Nanobody mutations against a DUF6950 family protein

The target is a DUF6950 family protein from an unclassified Devosia.

Target sequence: MSDLVTQHLRRWATTDFIWGETDCLMVLADYVLDRLGVDGAAHLRGRYRDRESCVALTGLDKGHEPVVAACCEIAGLARTIAPIRGDIGVLRLRKLEFGGLCLGDRWAAKTLDGLMMFDRPEIVAAWAVRG

Starting nanobody, the binder, numbered sequentially along its chain: QVQLQESGGGLVQAGGSLRLSCAASGSTSSIVWMDWDRQAPGKQRELVATITRGGYTKYADSVKGRFTISRDNAKNTVYLQMNSLKPEDTAVYYCNANALTRSRSVKEYWGQGTQVTVSS

In silico complex, binder last:
């Protein structure tokens, strides 16, 4: 049996991107729920269906970090400056931000263009996922 | 691999307009988003505008309302329409493409740049 990180990455790679269900926020929340039994995004699931409604509900257009931080607070996750495999965070490349899962030196994000891998990306913020 | 060629730069009077083009060739289907950057003499390179494969755009505050990024997928070309130009817009403008490798990593490609000079 592959580890939970690998299992989730395979899901991200093989499922469609669906706002409110399998988008960049929801897939991170699914991983945390699967690993720790806590859903930091329960208040958001199924509550938006496209980019416009997501932005209206969450303010995502003003940055990914506040949205992810609020969900991490609900899930009881501590911030970390030294993320390891299985931790989550917010990545930045240019003006674009992504919610991501740490694989070590690399990070993965679920995007409209599928699974993306980032080698040593800029880390805006990260949270330890204990368990 | 991806190759980028900018064009459309030149000399223009303040208040004028220019349209820059960035033609992409090579593995263009792997491109997931494209940017325009600029670099003025003695200044750091700055992001001007971004367009994603899905058509989402973002702009630097200094150009909002004056510049428009767009693309023509049939020609694999991204454009920057620059209106109400100011002397402060004088810079070399660079096209940047962000493309997925077979391993799903993002790799950057840069064009050579095109000079835009706005005279007062």

All structures and effects on binding described here come from computation, not experiment.

Problem: What does D35T/Y56F do to the starting binder?

Solution: The pair is predicted to strengthen binding and becomes the current lead. In CDR1, Asp35 forms a salt bridge with target Arg94, whereas neutral Thr35 makes a hydrogen bond to it. In CDR2, Phe56 still rests against target Arg51 but lacks the hydroxyl for tyrosine's hydrogen bond. Neither mutation can be credited separately.

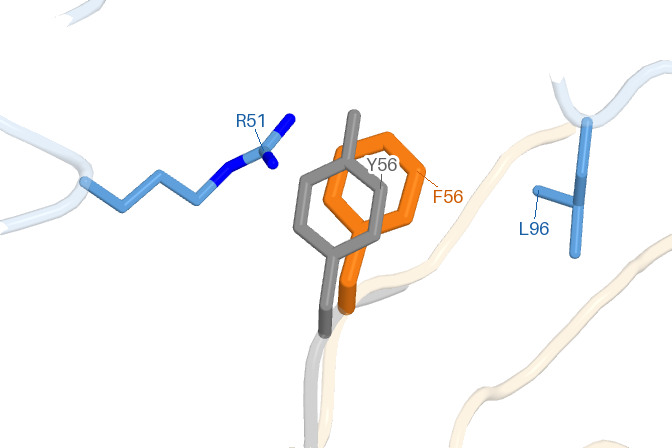
Y56F near target Arg51 and Leu96, with the old side chain gray, the new one orange and target residues blue. Only one of the repeated predictions is pictured each time, with dashes for its possible hydrogen bonds; the discussion ignores those that don't recur across predictions.

Problem: How does V106S, in CDR3, compare with the current lead?

Solution: It is predicted to be harmful and is dropped. Binder Val106 sits against target Leu93, while serine only grazes Leu93, Met116 and Met117. A small polar side chain probably covers this hydrophobic strand surface poorly.

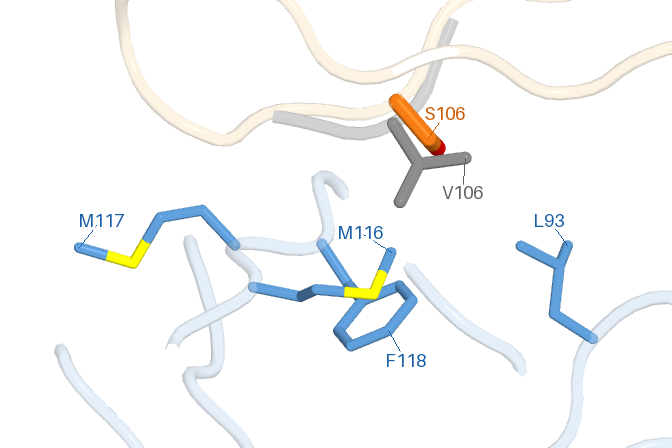
V106S with target Leu93, Met116, Met117 and Phe118.

Problem: What follows from W33F/R104G?

Solution: This variant is predicted to weaken binding, so the lead stands. In CDR1, Phe33 keeps tryptophan's contacts with target Leu93 and Leu96, adds Arg94, and gives up Phe98 and Met116. In CDR3, Gly104 retains the backbone pairing with target Met117 but loses arginine's hydrogen bonds to the backbone of Asp113 and Leu115. Either loss could matter.

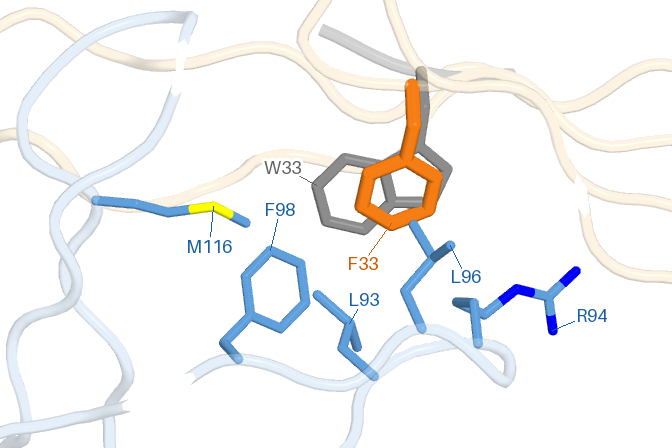
W33F among target Leu93, Arg94, Leu96, Phe98 and Met116.

Problem: What is the effect of F56K?

Solution: Lysine is predicted to be harmful here and is not kept. Binder Phe56 lies against Arg51 on a target helix, and Lys56 replaces that contact with a nearby positive charge. Repulsion between the two is a likely cause.

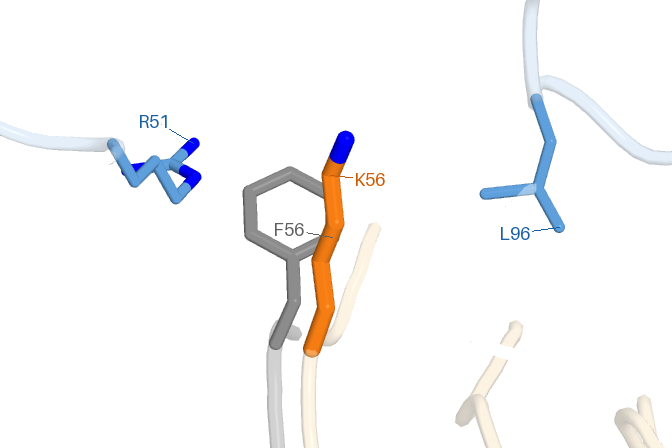
F56K beside target Arg51 and Leu96.

Problem: How does the binder respond to V32F in CDR1?

Solution: The mutation is predicted to weaken binding sharply and is discarded. Binder Val32 nestles against target Asp113 and Met116. With phenylalanine, the complex cannot be modelled reliably, so new contacts are unknown. The ring may be awkward where a compact side chain fits.

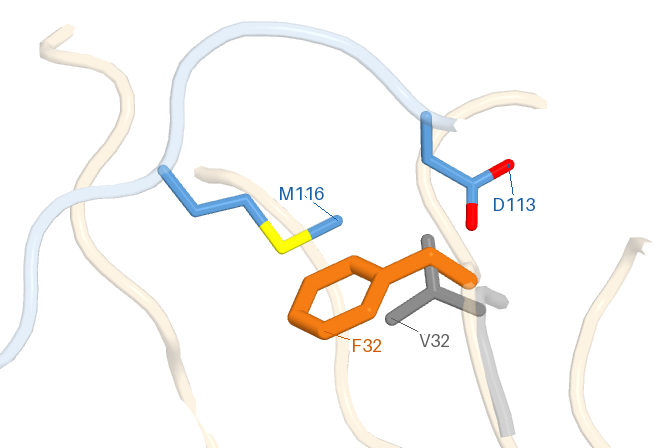
V32F near target Asp113 and Met116.

Problem: What about V32N?

Solution: Asparagine is predicted to be very harmful, and Val32 stays. Again no dependable placement of the binder emerges. Asparagine is close to valine in size but polar and unbranched at the beta carbon, which suggests that shape and hydrophobicity count beside target Met116, as well as bulk.

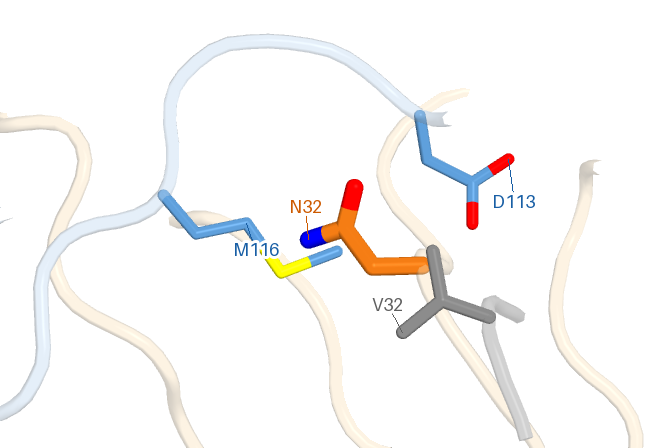
V32N with target Asp113 and Met116.

Problem: How does T35I/S105R fare?

Solution: The pair is predicted to be harmless but brings no clear gain, and it is not adopted. Binder Ile35 touches target Arg94 without threonine's hydrogen bond. In CDR3, Arg105 exchanges serine's hydrogen bond to target Arg106 for a salt bridge with Asp119, while bringing its own positive charge close to Arg106. Gains and losses may cancel.

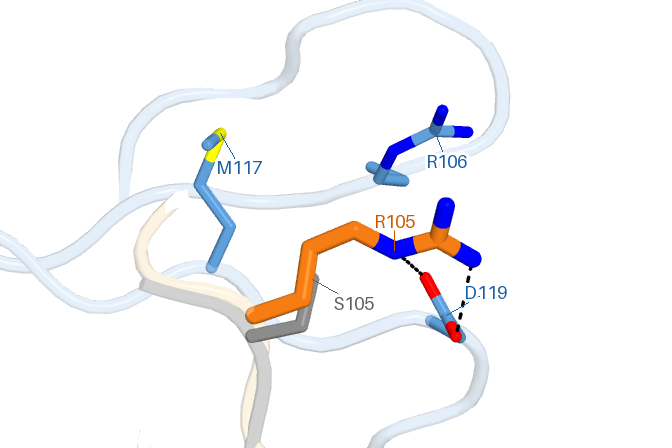
S105R near target Arg106, Met117 and Asp119.

Problem: What happens with F56E/S105R?

Solution: This combination is predicted to be helpful and becomes the current lead. Binder Glu56 gives up phenylalanine's contact with target Arg51 and finds no stable partner. Arg105 again bridges to target Asp119, close to Arg106. Elsewhere, binder Thr35 and Thr50 gain contacts with target Arg94, while Glu108 and Trp110 lose theirs.

Glutamate may suit the positive surroundings of Arg51 better than lysine does, even without a salt bridge. Neither mutation is tested alone, so the credit remains undivided.

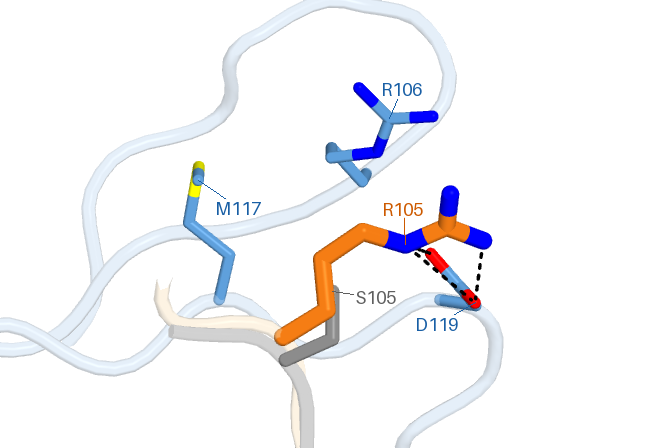
S105R alongside target Arg106, Met117 and Asp119.

Problem: What does N98L, in CDR3, do to the current lead?

Solution: It is predicted to weaken binding and is set aside. Binder Asn98 only brushes target Leu93 and Arg94, whereas leucine presses against Arg94. Binder Glu108 and Trp110 regain Arg94, but Trp33 loses Leu93 and Arg94, and Val32 loses Met116. The added contact seems to come at the expense of CDR1.

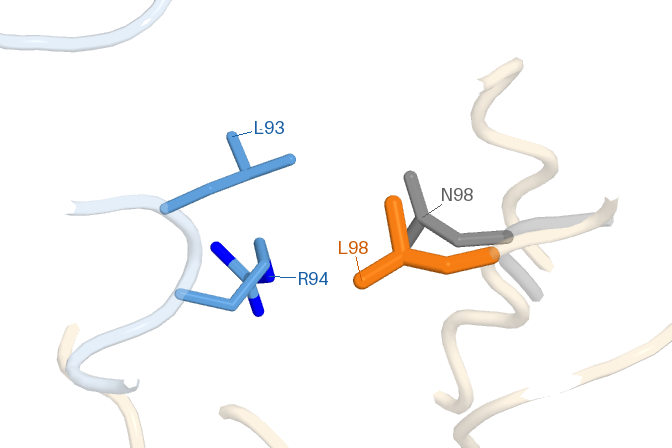
N98L beside target Leu93 and Arg94.

Problem: What is the outcome of L100Y in CDR3?

Solution: Tyrosine is predicted to be severely harmful, so Leu100 remains. The binder's leucine lies against target Met116, a good pairing of hydrophobic chains. The variant yields no trustworthy bound structure, but a large, rigid ring may fit this spot poorly.

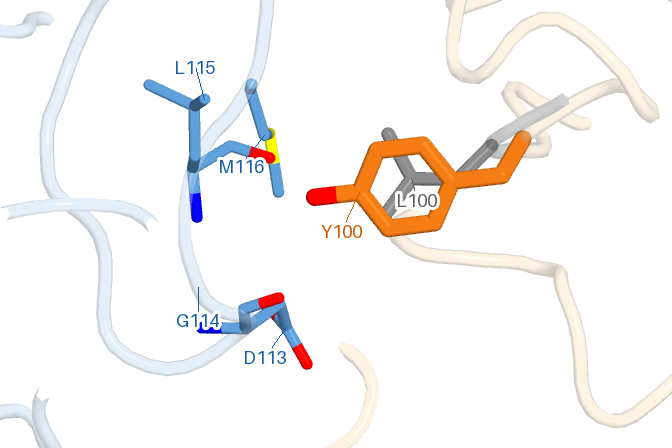
L100Y, laid onto the earlier design's pose, with target Asp113, Gly114, Leu115 and Met116.

Problem: How does V32F behave now that the lead carries Glu56 and Arg105?

Solution: It is predicted to be harmful, though less drastically than before, and is rejected. Binder Phe32 keeps valine's contacts with target Asp113 and Met116 and also reaches Leu93. Its neighbor Trp33, however, loses target Phe98, Met116 and Phe118. The two large rings may compete for room.

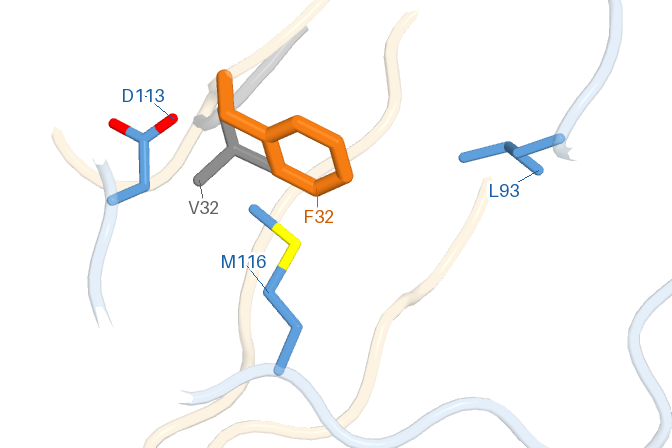
V32F among target Leu93, Asp113 and Met116.

Problem: What comes of V32I/T35D?

Solution: The pair is predicted to weaken binding and is not carried forward. Binder Ile32 touches target Asp113 and Met116 as valine does. Asp35 restores the salt bridge to target Arg94 in place of threonine's hydrogen bond and close contact, and binder Thr50 loses its hydrogen bond to the Arg94 backbone. A salt bridge evidently guarantees no gain, though isoleucine could also be responsible.

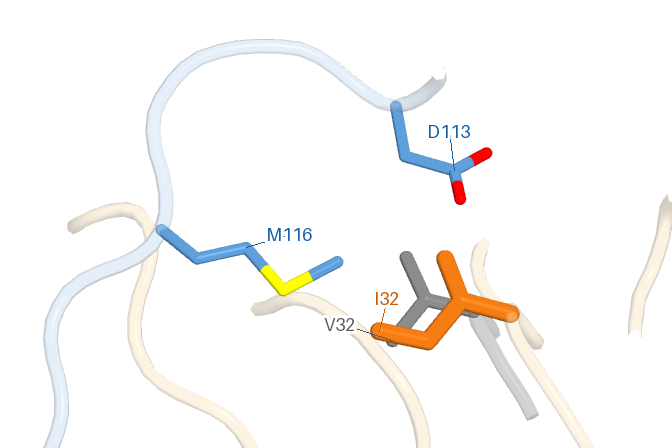
V32I next to target Asp113 and Met116.

Problem: How does V32M/R104F compare?

Solution: It is predicted to be harmful, leaving the lead unchanged. Binder Met32 preserves valine's contacts with target Asp113 and Met116. Phe104 leans on target Ala13 and Leu115 and keeps the backbone pairing with Met117, but its ring cannot donate arginine's hydrogen bonds to the backbone of Asp113 and Leu115. Those bonds are also lost in the Gly104 variant, which hints at their value, although both variants include a second mutation.

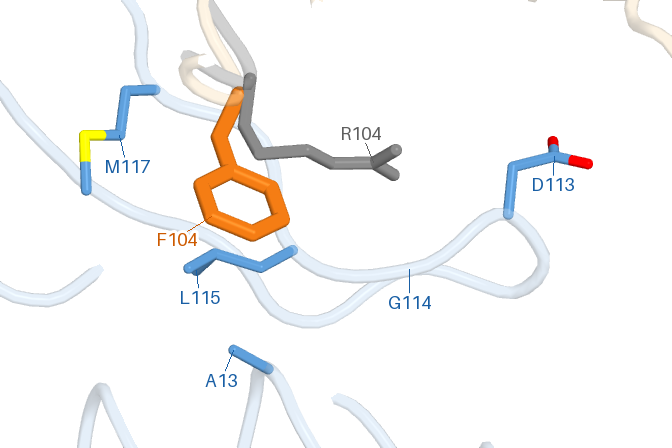
R104F with target Ala13, Asp113, Gly114, Leu115 and Met117.

Problem: What does L100F/R105K do?

Solution: This variant is predicted to weaken binding greatly and is dropped. In the lead, binder Leu100 contacts target Met116 and Arg105 pairs with Asp119. The variant's placement is too uncertain to show what replaces them. Lysine preserves the charge, and tyrosine alone at position 100 has a similar predicted cost, so the ring is the likelier cause.

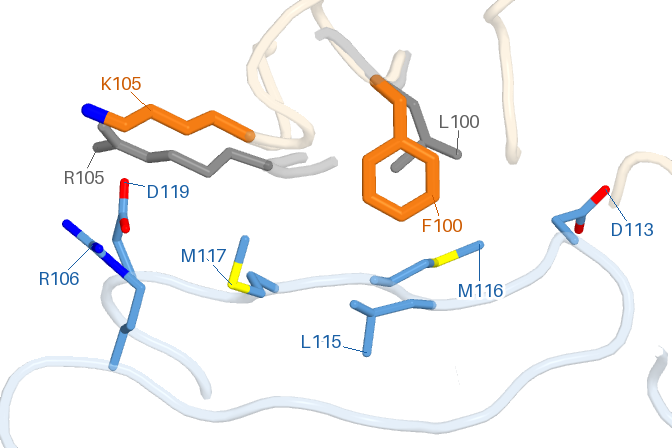
L100F/R105K, laid onto the earlier design's pose, with target Arg106, Asp113, Leu115, Met116, Met117 and Asp119.

Problem: What is the effect of W33F on its own?

Solution: The mutation is predicted to strengthen binding and gives the new current lead. Binder Phe33 holds on to target Leu93, Arg94 and Leu96 but gives up tryptophan's reach to Phe98, Met116 and Phe118. Binder Val32 also loses Met116. These contacts do not explain the gain, though the smaller ring may sit more comfortably. The result points toward R104G as the burden in W33F/R104G, with the caution that the lead has changed in between.

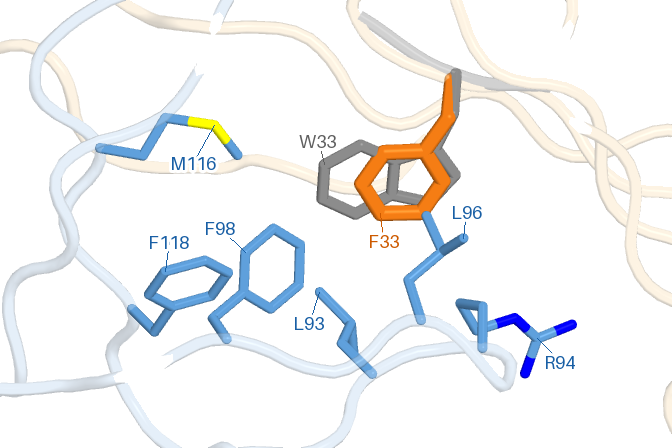
W33F amid target Leu93, Arg94, Leu96, Phe98, Met116 and Phe118.

Problem: What happens with K58M/V106I?

Solution: The pair is predicted to be very harmful and is not kept. In CDR2, Met58 rests against target Lys95 just as lysine does. Binder Ile106 retains valine's contacts with target Met116 and Phe118 and its backbone pairing with Met117. The contacts leave this large drop unexplained, and neither mutation can be singled out.

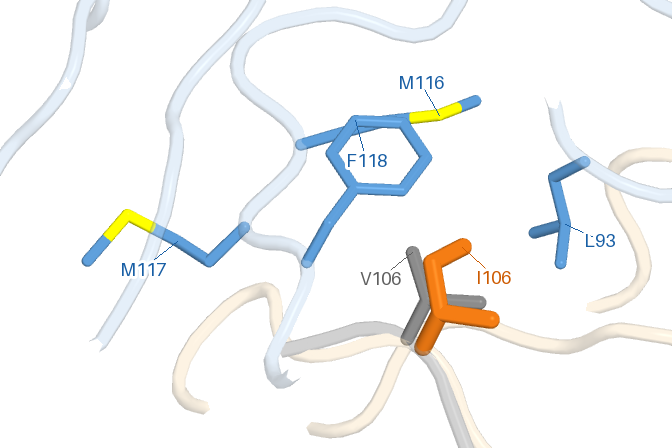
V106I near target Leu93, Met116, Met117 and Phe118.

Problem: How does S103M, in CDR3, affect the current lead?

Solution: It is predicted to be harmless, with no clear benefit, so Ser103 stays. Serine and methionine alike make only glancing contact with target Met117. This binder position probably lies too far toward the edge for a longer hydrophobic chain to help.

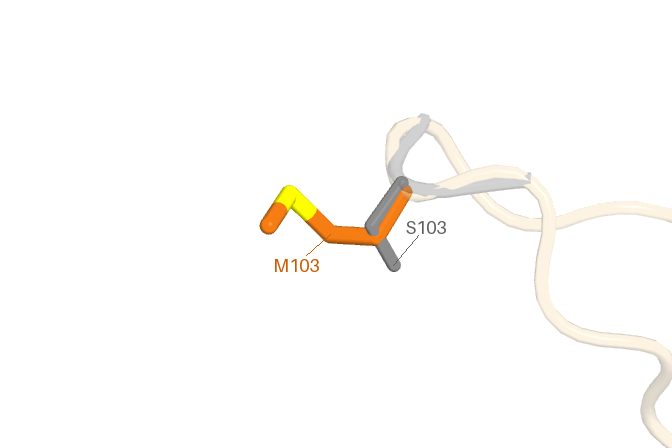
S103M, with no target residue close enough to be drawn.

Problem: What follows from F33D/L100G?

Solution: The variant is predicted to weaken binding severely and is discarded. Binder Phe33 covers target Leu93, Arg94 and Leu96, and Leu100 covers Met116. No reliable complex is obtained after the change. Aspartate would put a charge against leucines and glycine leaves no side chain for Met116, so either could undermine the hydrophobic contact.

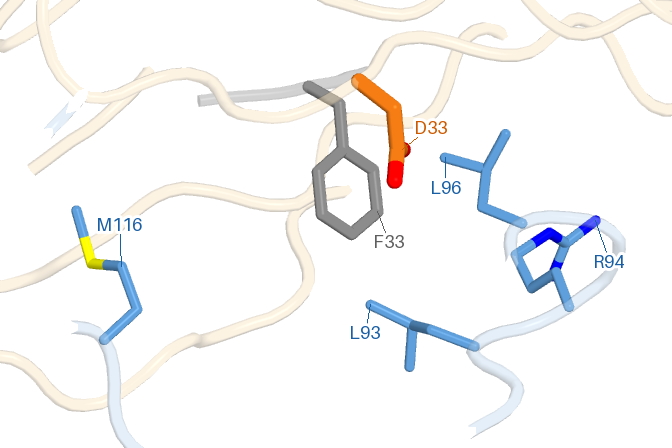
F33D with target Leu93, Arg94, Leu96 and Met116.

The best design overall carries W33F/D35T/Y56E/S105R relative to the start. It is predicted to bind far more strongly than the starting nanobody, and its interface is modelled with confidence.

Final sequence: QVQLQESGGGLVQAGGSLRLSCAASGSTSSIVFMTWDRQAPGKQRELVATITRGGETKYADSVKGRFTISRDNAKNTVYLQMNSLKPEDTAVYYCNANALTRSRRVKEYWGQGTQVTVSS

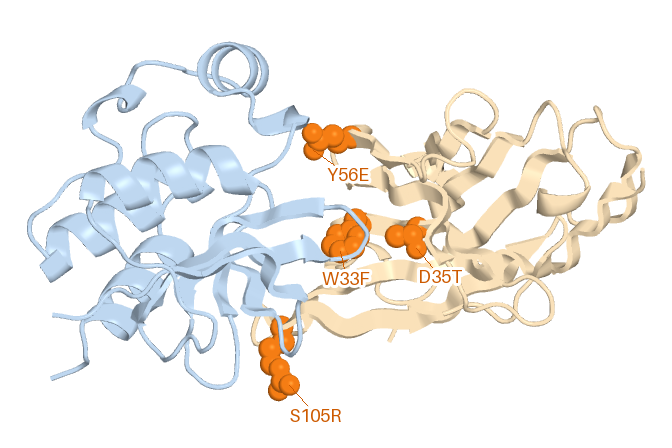
The whole final complex, with the target pale blue, the binder pale orange and side chains that differ from the start as orange spheres.

Against this target, the predictions favor well-fitted hydrophobic side chains over its strands. Binder Phe33 covers target Leu93 and Leu96, Leu100 meets Met116, and Val106 meets Met116 and Phe118. Compact Val32 sits beside target Asp113, and no variant replacing it is predicted to do as well.

Around that center, the favored design uses polar contacts. Binder Thr35, Asp37 and Thr50 engage target Arg94, and Arg53 forms a salt bridge with Asp113. Binder Arg104 donates hydrogen bonds to the target backbone, while the backbones of Arg104 and Val106 pair with target Met117. Binder Arg105, reaching target Asp119, is favored together with Glu56.

The predictions argue against aromatic rings at binder positions 32 and 100, asparagine at 32, serine at 106, leucine at 98 and lysine at 56, near target Arg51. They also caution against K58M/V106I, conservative as it looks, and against assuming that a larger side chain touching more of the target fits better.